Engineer: The chemical problem here is a mixed surface. The target is a HEPN domain-containing protein from Methanobacteriaceae, and the site lies mostly on its helices, where small and greasy side chains sit among lysines, aspartates and asparagine. A binder has to cover the greasy part without stranding its own charges, and meet the charged part with the right sign. The binder is a 63-residue minibinder. These are the two chains.

Target sequence: MSEIDEYMDKANDKLISAKALYDIGQFATSVSACYYCMFNTAKALLIIKGFKPKTHKGVISLFGQEYVLNDSFDRRISKYLSSTQSLRESADYEAVDNINENIAYDSIVNAELFMKEAKKFL

Starting binder sequence: QPSPSSPFDDDDDYALLRIAQDYARQRGIDPSADDPAFRALARDMIERFPPSETRGLRRYLGI

This is the structural model for those sequences.
């Protein structure tokens, strides 16, 4: 199994987990799983181009440079990665998280759209 | 850039166990491995989540 396939399998597992977490009312954790779904997807796409960034910032920055600025990855869908990272960081650090059912639901839809768009390059 | 631990990090075999135990506590269920209500809750979660994410929970229950 290639390293690309391993990251895509992880992404799919995170999406399944995001949905299961949503179903039991764990909305903030569901958003975190959605982020990791898209994060692992972005890592798979970056490996195609020979990049292996180690940080969240590195993944997001290189993905923008390699797939958004000079490639055909949909710009609106690409923003789901960074916007979901911001939601995840908010949920992890704040005393009162703002993640409700609607935000978690939207994050799942966004993760699904991100994976669907990414598959064009695989 | 190091990131604080996330409730659902890629490399944590026991993240789902901690989620299950917190969920049980919120509902007044004893989160011990021998408690029948906890075991029922945990088996439902094992069925819903990917095998790659249930390893710690399965180990805790001895299954």
């Amino acid at each position: 199994m290639s390293e690309i396939d391993e990251y895509m399998d992880k992404a799919n597992d995170k999406l399944i987990s995001a949905k299961a977490l949503y179903d039991i009312g764990q909305f903030a954790t569901s958003v975190s799983a959605c982020y990791y779904c898209m994060f692992n997807t972005a890592k798979a796409l970056l490996i195609i181009k020979g990049f292996k960034p180690k940080t969240h910032k590195g993944v997001i920055s290189l993905f923008g440079q390699e797939y958004v600025l000079n490639d055909s990855f949909d710009r609106r869908i690409s923003k789901y990665l960074s916007s979901t990272q911001s939601l995840r960081e908010s949920a992890d650090y704040e005393a009162v998280d703002n993640i409700n059912e609607n935000i978690a639901y939207d994050s799942i839809v966004n993760a699904e759209l991100f994976m669907k768009e990414a598959k064009k390059f695989l | 850039q190091p990131s604080p631990s996330s409730p659902f990090d890629d490399d944590d075999d026991y993240a789902l166990l901690r989620i299950a135990q917190d969920y049980a506590r919120q509902r007044g269920i004893d989160p011990s491995a021998d408690d029948p209500a906890f075991r029922a809750l945990a088996r439902d979660m094992i069925e819903r989540f990917p095998p790659s994410e249930t390893r710690g929970l399965r180990r805790y229950l001895g299954i």

Analyst: One caution first: the structures and the binding effects discussed here are all computed, and none has been measured. In the starting model, the binder's Phe8 and Phe49 cover greasy parts of the target, Pro50 lies against target Asp13 and Ile16, and the binder's Asp10 and Glu53 pair with target Lys14. That design is the first baseline.

Engineer: The first candidate is Ser6Pro + Ile19Val. One mutation is in the N-terminal loop, the other in helix 1. What do the old residues do?

Analyst: Binder Ser6 hydrogen-bonds to target Ser32, and binder Ile19 rests on target Leu21. The predicted effect of the pair is positive, so both mutations join the baseline. The contacts don't explain the gain: Pro6 has no steady partner, and Val19 now leans on target Gln26 instead of Leu21. Proline may help by stiffening the loop, but nothing here separates the two changes.

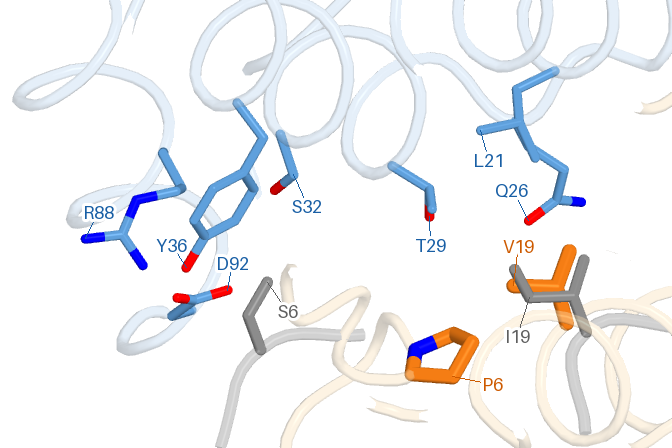
Ser6Pro and Ile19Val in close-up, with the old side chains gray, the new ones orange and target residues including Leu21, Gln26 and Ser32 blue. Throughout, dashed lines are the polar contacts of just the one model drawn; the description keeps to bonds found in a majority of the models.

Engineer: Next, Phe49Glu + Glu53Gln. One mutation puts a charge in place of an aromatic ring, and the other removes a charge.

Analyst: In the baseline, Phe49 sits in a loop against target Ser17, Ala20 and Leu21. Glu53, at helix 3, forms a salt bridge with target Lys14 and a hydrogen bond with target Ser17. This candidate falls far behind in the prediction, and the baseline stands. The model no longer places the binder with confidence, so no new contacts can be read. A charge set against Ala20 and Leu21 is a likely part of the trouble, though the loss of Glu53's charge may add to it.

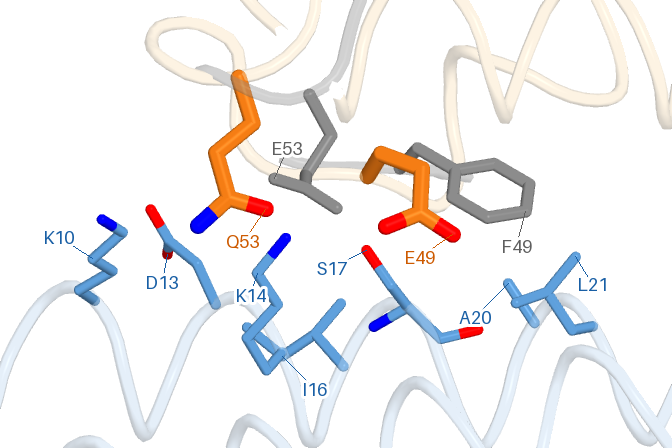
Phe49Glu and Glu53Gln, with the variant laid onto the earlier design's pose, near target Lys14, Ser17, Ala20 and Leu21.

Engineer: Now Phe8Trp + Met45Leu, a larger aromatic in the N-terminal loop and a change of greasy side chain in helix 2.

Analyst: Phe8 covers target Ser17, Leu21, Thr29 and Ala33, while Met45 only grazes target Ile24. The pair comes out ahead in the prediction, and both mutations are carried forward. Trp8 keeps all of Phe8's partners and adds target Ser32, Leu45 now rests firmly on target Ile24, and binder Val19 settles against target Leu21. More greasy contact is the probable reason, with the credit shared between the two.

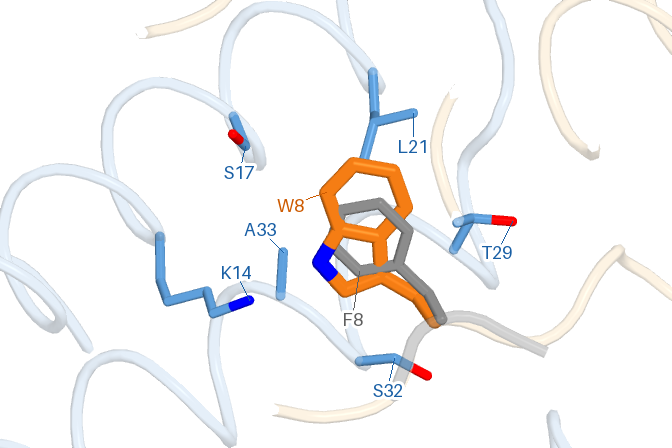
Phe8Trp in close-up, with target Ser17, Leu21, Thr29, Ser32 and Ala33 among the residues drawn.

Engineer: On that new baseline, the candidate is Pro2Ala + Asp22Gln.

Analyst: Pro2, near the N-terminus, has no steady contact with the target, and Asp22 in helix 1 makes only a glancing one with target Gln26. The predicted effect is negative, so the baseline keeps both residues. Ala2 and Gln22 touch no more and no less than their predecessors, so the contacts leave the loss unexplained. Alanine gives a more flexible chain than proline, which may matter.

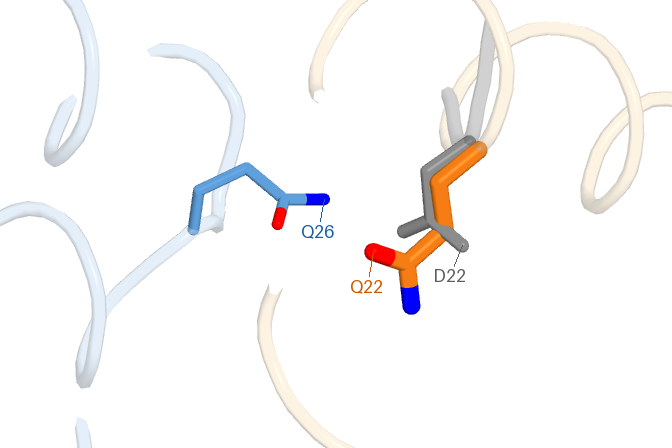
Asp22Gln in close-up, beside target Gln26.

Engineer: The same helix mutation comes back with a different proline: Pro7Ala + Asp22Gln.

Analyst: Pro7 also lacks a steady partner on the target, although it sits right before Trp8. This candidate, too, lands behind the baseline in the prediction and is dropped. Again the contacts barely change, with Gln22 still only brushing target Gln26. A looser loop next to Trp8 is a possible reason, but Asp22Gln is present in both candidates and could contribute.

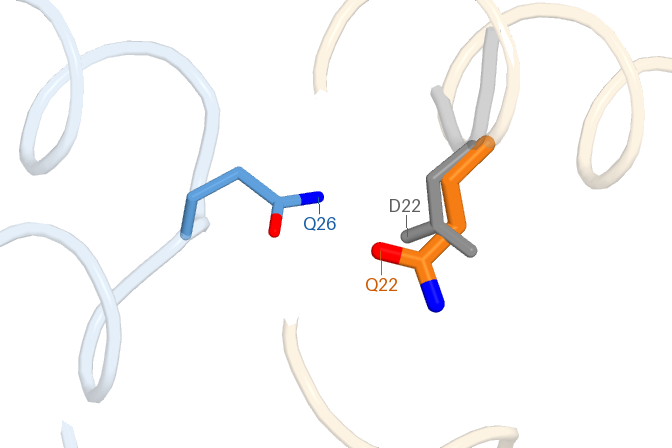
Asp22Gln as it appears alongside Pro7Ala, with target Gln26 drawn.

Engineer: Next is Pro6Ser + Trp8Asp. The first restores the original serine, and the second puts an acid where the tryptophan is.

Analyst: Pro6 lightly touches target Gln26 and Thr29. Trp8 lies across target Ser17, Leu21, Thr29, Ser32 and Ala33. The predicted effect is strongly negative, and the baseline is unchanged. Neither new residue finds a steady contact, and the whole binder shifts on the target. Losing a broad aromatic surface for a small charged group is the likely main cost, but Pro6Ser isn't tested alone.

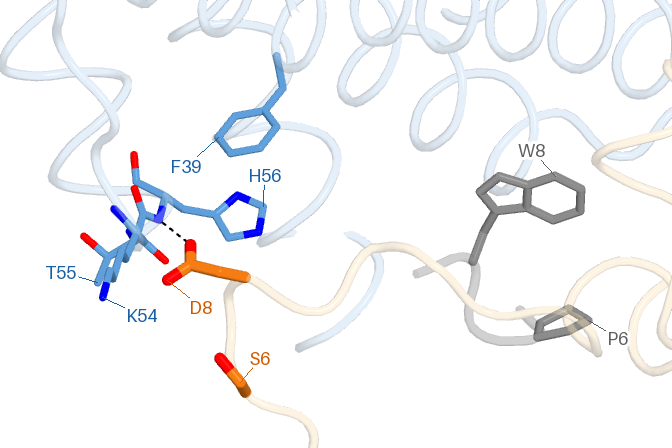
Pro6Ser and Trp8Asp, with the old binder laid onto the new pose, near target Phe39, Lys54, Thr55 and His56.

Engineer: Asp22Gln appears once more, now with Gln26Arg, both in helix 1 of the binder.

Analyst: Both old residues make only slight contact with the target's own Gln26. The prediction calls this candidate level with the baseline, so neither mutation is adopted. Binder Gln22 gains a hydrogen bond to target Gln26, while binder Arg26 touches that residue as lightly as before. One polar contact at this edge seems to add little. The result also hints that Asp22Gln is tolerable, unless Gln26Arg is offsetting a cost.

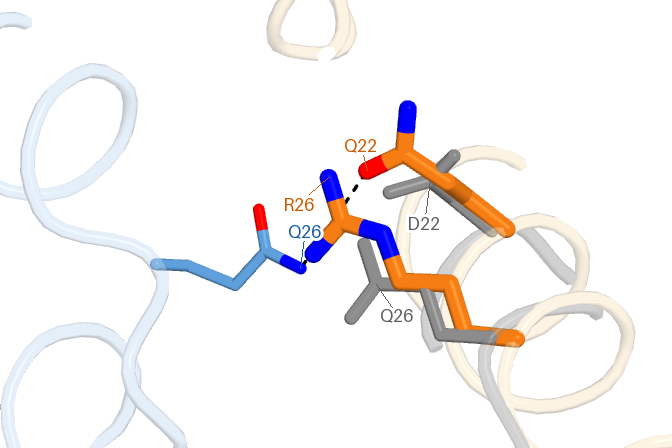
Asp22Gln and Gln26Arg on the binder, close to target Gln26.

Engineer: What about Arg48Glu + Glu53Gln? One reverses a charge at the end of helix 2, and the other neutralizes one at helix 3.

Analyst: Arg48 makes light contact with target Ile16, Ala20, Asp23 and Ile24. Glu53 has its salt bridge to target Lys14 and its hydrogen bond to target Ser17. The candidate trails the baseline by a wide margin in the prediction and is rejected. Glu48 keeps only slight contact with Ile16 and Ala20. Gln53 still packs against Lys14 and hydrogen-bonds to it, but it has no charge to offer the lysine. That is a plausible part of the loss, with Arg48Glu an equally open suspect.

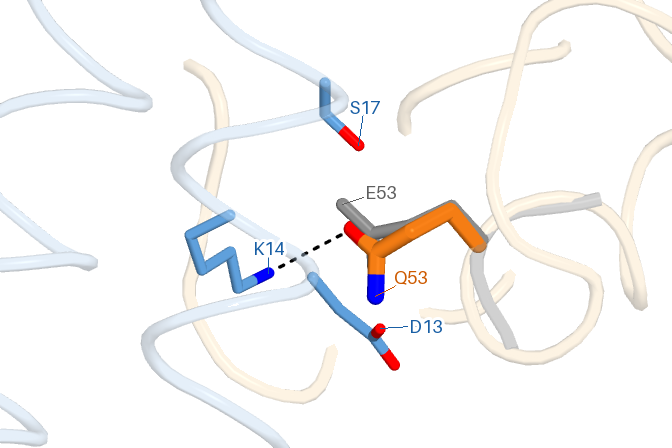
Glu53Gln in close-up, with target Asp13, Lys14 and Ser17.

Engineer: Trp8Asp returns, this time with Asp11Glu, which keeps the acid but lengthens it.

Analyst: Trp8 has the same broad greasy contact as before, and Asp11 forms a salt bridge with target Lys10. The predicted effect is again heavily negative, so the baseline holds. Asp8 does find a salt bridge, with target Lys43, but the binder shifts, Glu11 loses its hold on Lys10, and the hydrogen bonds from binder Asp10 to target Asn40 and from Glu53 to Ser17 disappear. A new ion pair apparently doesn't repay the lost aromatic surface.

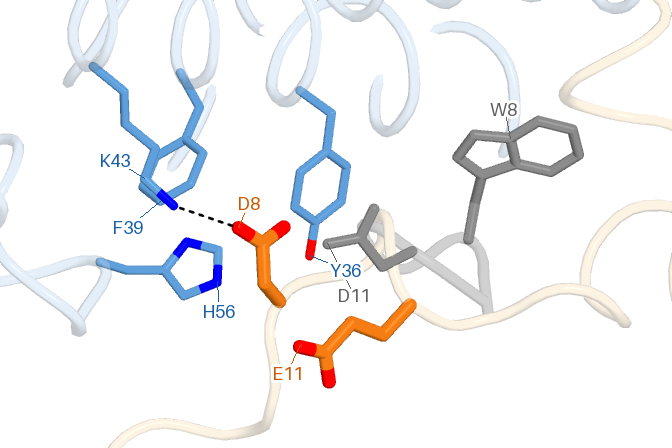
Trp8Asp and Asp11Glu, with the old binder laid onto the new pose, near target Tyr36, Phe39, Lys43 and His56.

Engineer: Consider Asp9Arg + Phe49Thr, both in loops.

Analyst: Asp9 only skims target Lys14 and Tyr36; Phe49 has its usual place on target Ser17, Ala20 and Leu21. The candidate comes out far behind in the prediction, and both mutations are discarded. No confident placement remains, so the new contacts are unknown. Threonine is smaller and more polar than phenylalanine and would cover less of the greasy patch. Arg9 would also bring a positive charge near Lys14, so the blame can't be assigned.

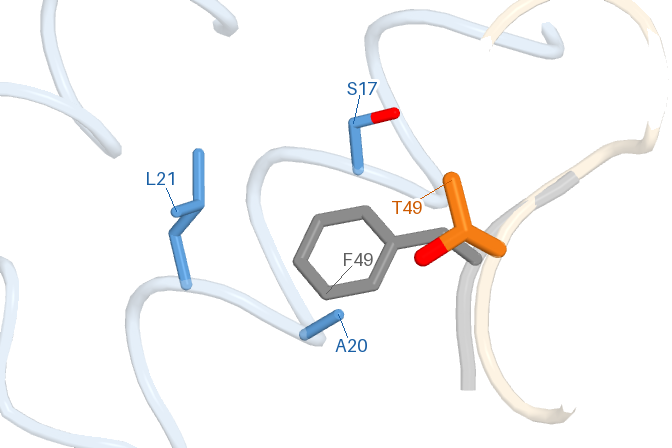
Phe49Thr in close-up, with target Ser17, Ala20 and Leu21.

Engineer: Now two conservative-looking mutations, Tyr23Phe + Glu53Asp.

Analyst: Tyr23, in helix 1, packs against target Ile24, and Glu53 both packs against and pairs with target Lys14. The predicted effect is negative, and large. The baseline remains. Yet much of the interface survives: Phe23 still covers Ile24, and Asp53 keeps the salt bridge to Lys14 and the hydrogen bond to Ser17. What goes is the packing on Lys14, perhaps because aspartate is shorter. That alone hardly accounts for so large a drop.

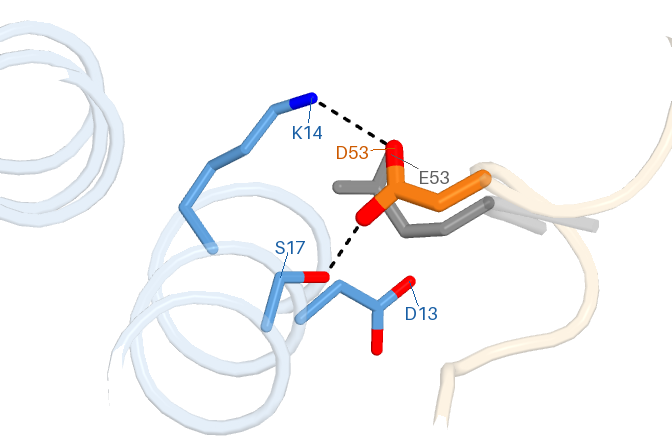
Glu53Asp in close-up, with target Asp13, Lys14 and Ser17.

Engineer: Next, Gln1Phe + Pro50Leu.

Analyst: Gln1 just reaches target Ala95, while Pro50 rests on target Asp13 and Ile16. This candidate is far worse than the baseline by prediction, and it is not kept. The model gives no trustworthy pose to read. Leucine is greasy too, so greasiness alone doesn't seem to be enough at position 50; proline's rigidity may count, if Pro50Leu is the cause at all.

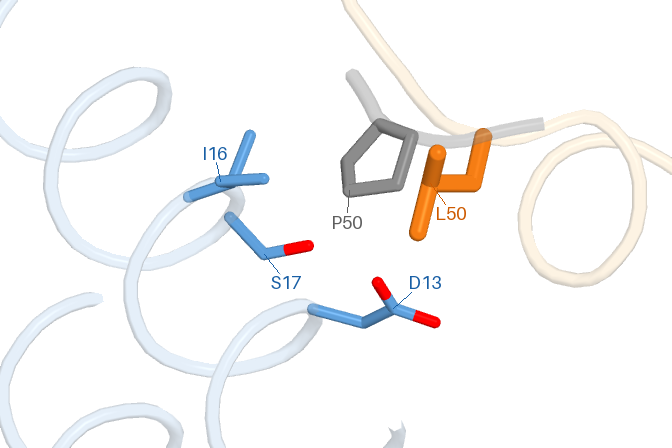
Pro50Leu in close-up, with target Asp13, Ile16 and Ser17.

Engineer: Gln1Arg + Glu53Lys puts a positive charge at each position.

Analyst: Gln1 has that slight contact with target Ala95, and Glu53 is the partner of target Lys14. The predicted effect is severely negative, leaving the baseline in place. Lys53 now sits near Lys14, and like charges repel, which is the likeliest reason. Elsewhere, binder Pro2 gains contact with Ala95 and the backbone of Trp8 hydrogen-bonds to target Ser32, but Asp10 loses its packing on target Tyr36 and Asp11 its salt bridge to target Lys10.

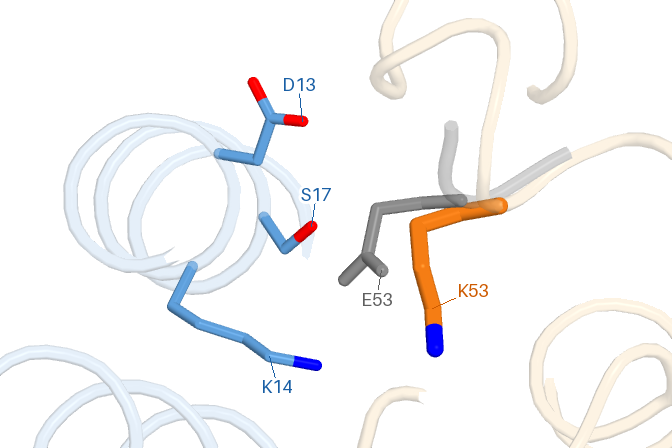
Glu53Lys in close-up, with target Asp13, Lys14 and Ser17.

Engineer: Then Gln1Met + Asp11Glu.

Analyst: Again Gln1 is barely in contact with target Ala95, and Asp11 pairs with target Lys10. The prediction shows no real difference, so the baseline stays as it is. Met1 has no steady contact, while Glu11 keeps the salt bridge to Lys10. Either acid appears able to serve that lysine when the rest of the binder stays put.

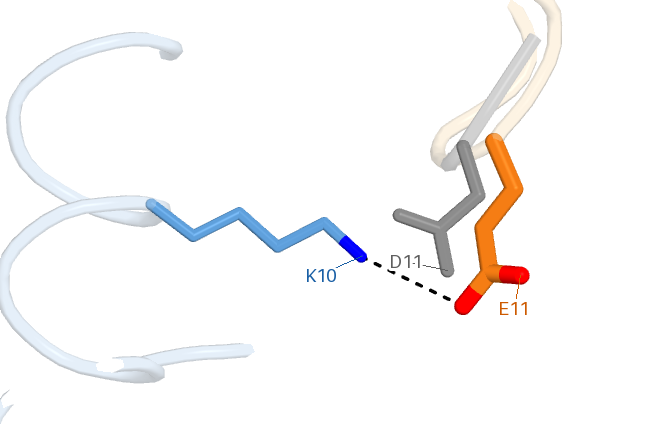
Asp11Glu in close-up, with target Lys10.

Engineer: Asp9Ile + Val19Tyr swaps an acid for a greasy residue and a small side chain for a large aromatic.

Analyst: Asp9 has little contact, only touching target Lys14 and Tyr36, and Val19 packs against target Leu21. By prediction the candidate drops far behind, and the baseline is retained. The binder's placement becomes uncertain, so the new contacts can't be described. Tyrosine may be too bulky for the space valine fills, but Asp9Ile also removes an acid near Lys14.

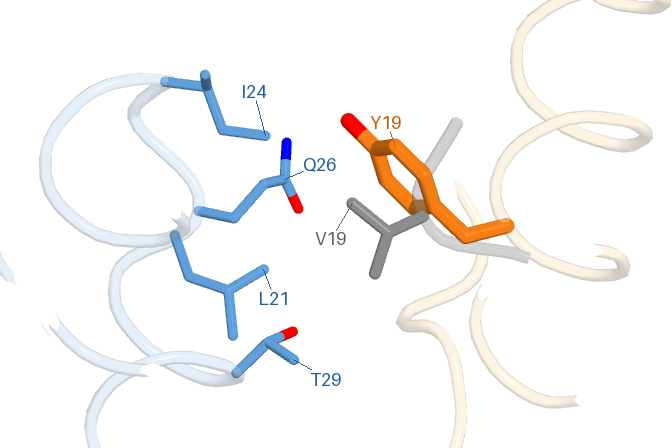
Val19Tyr in close-up, with target Leu21, Ile24, Gln26 and Thr29.

Engineer: How about Asp10Glu + Phe49Tyr? The charge is kept in one, the aromatic ring in the other.

Analyst: Asp10 packs on target Tyr36 and hydrogen-bonds to target Asn40. Phe49 covers target Ser17, Ala20 and Leu21. The predicted effect is sharply negative, and neither mutation enters the baseline. Confidence in the pose is lost here as well. Tyrosine adds a polar hydroxyl that may sit poorly against the greasy patch, and glutamate's extra length may misfit at position 10; the pair can't tell us which matters.

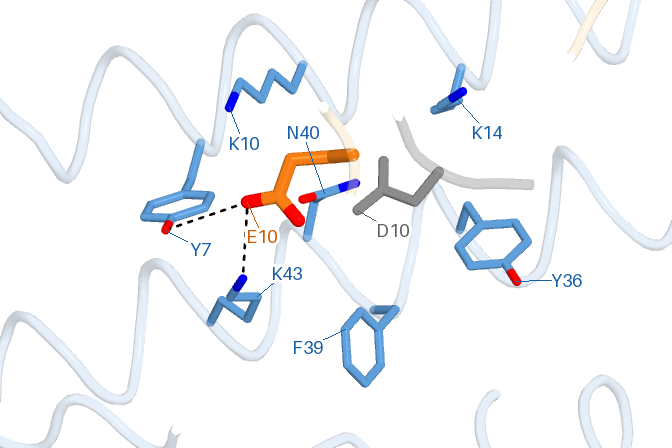
Asp10Glu in close-up, with target Lys10, Tyr36, Asn40 and Lys43 among the residues drawn.

Engineer: Asp11Asn + Phe49Arg?

Analyst: Here the old residues are the salt-bridge partner of target Lys10 and the ring over target Ser17, Ala20 and Leu21. The candidate ends up well behind in the prediction, and the baseline doesn't move. No reliable pose emerges. Arginine would bring a charge to the greasy patch, while asparagine gives up the charge that attracts Lys10; either could hurt.

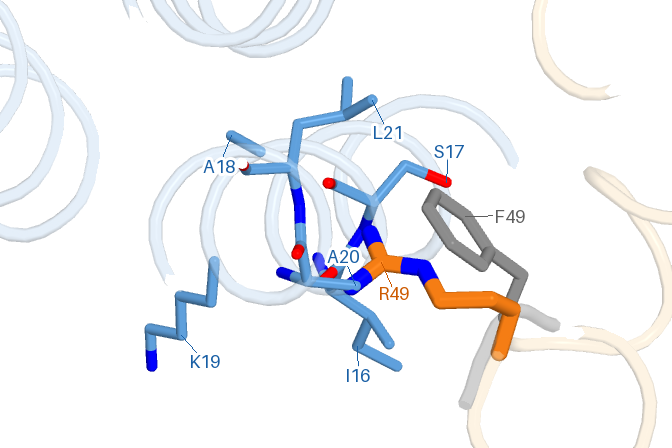
Phe49Arg, with the variant laid onto the earlier design's pose, near target Ser17, Ala20 and Leu21.

Engineer: And Asp11Lys + Pro50Arg?

Analyst: Asp11 pairs with target Lys10, and Pro50 lies on target Asp13 and Ile16. A large negative effect is predicted, so both mutations are turned down. The pose is again too uncertain to interpret. Lys11 would face Lys10 with the same charge, a likely penalty. Arg50 could in principle attract Asp13, but no such benefit shows.

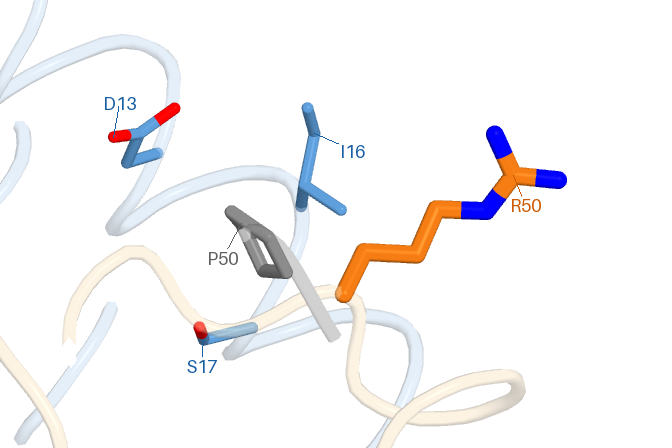
Pro50Arg, with the variant laid onto the earlier design's pose, near target Asp13, Ile16 and Ser17.

Engineer: Asp11Ala + Ser52Pro removes a charge and a hydroxyl.

Analyst: Asp11 has its salt bridge to target Lys10, and Ser52, at helix 3, hydrogen-bonds to target Asp13. The candidate comes out behind in the prediction, plainly but not drastically, and the baseline survives. Ala11 has no steady contact, and Pro52 only grazes Asp13. Two polar links vanish together, which fits the loss without dividing it between them.

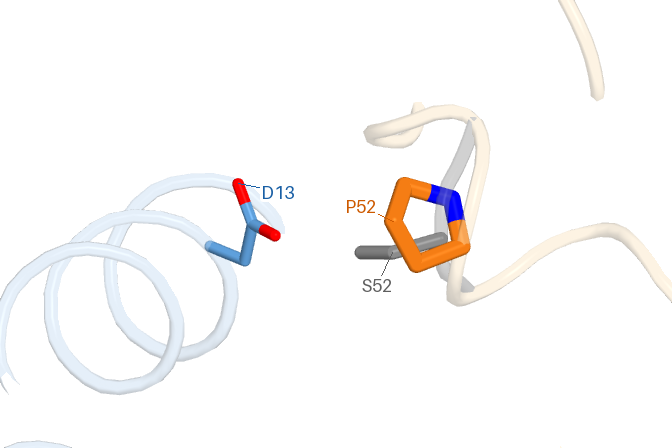
Ser52Pro in close-up, with target Asp13.

Engineer: So which design is the overall best?

Analyst: It is the baseline carrying Ser6Pro, Ile19Val, Phe8Trp and Met45Leu. It is predicted to be far better than the start, with a confident modelled interface. Whether it binds in reality is unknown.

Final binder sequence: QPSPSPPWDDDDDYALLRVAQDYARQRGIDPSADDPAFRALARDLIERFPPSETRGLRRYLGI

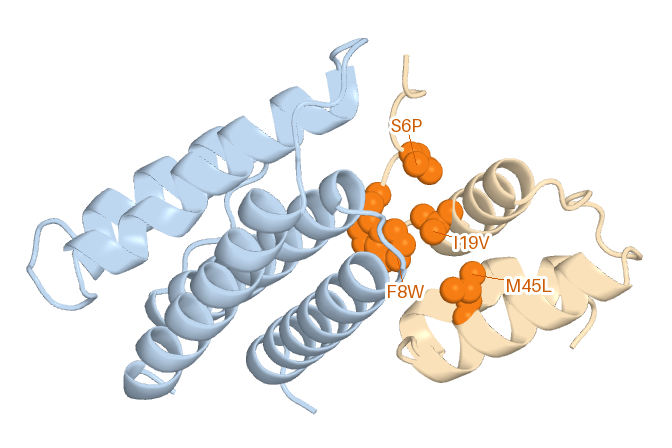
The whole final complex, with the target pale blue, the binder pale orange and the side chains that differ from the start shown as orange spheres.

Engineer: What does this target want from a binder?

Analyst: The predictions favor a greasy core with acids around it. At position 8, a broad aromatic suits the patch formed by target Ser17, Leu21, Thr29, Ser32 and Ala33; both candidates with aspartate there fare badly. At position 49, they favor plain phenylalanine over target Ser17, Ala20 and Leu21. Glutamate, threonine, tyrosine and arginine all appear in failing pairs, and each brings a polar group that phenylalanine lacks.

Modest greasy side chains, Val19 and Leu45, fit against target Leu21 and Ile24, with Tyr23 also on Ile24. Pro50 is best left alone, since leucine and arginine both come with large predicted losses.

Around that core, position 53 favors glutamate facing target Lys14: glutamine, aspartate and lysine all sit in much weaker candidates. Position 11 wants an acid for target Lys10, and glutamate can replace aspartate if the pose holds. Asp10 and Ser52 serve target Asn40 and Asp13, though their own importance is less certain.

Avoid charges on the greasy patch, positive groups facing the lysines, and casual changes to the N-terminal prolines, even those with no steady contact. Because every candidate carries two mutations, these are patterns the predictions support, not proof of what any single residue does.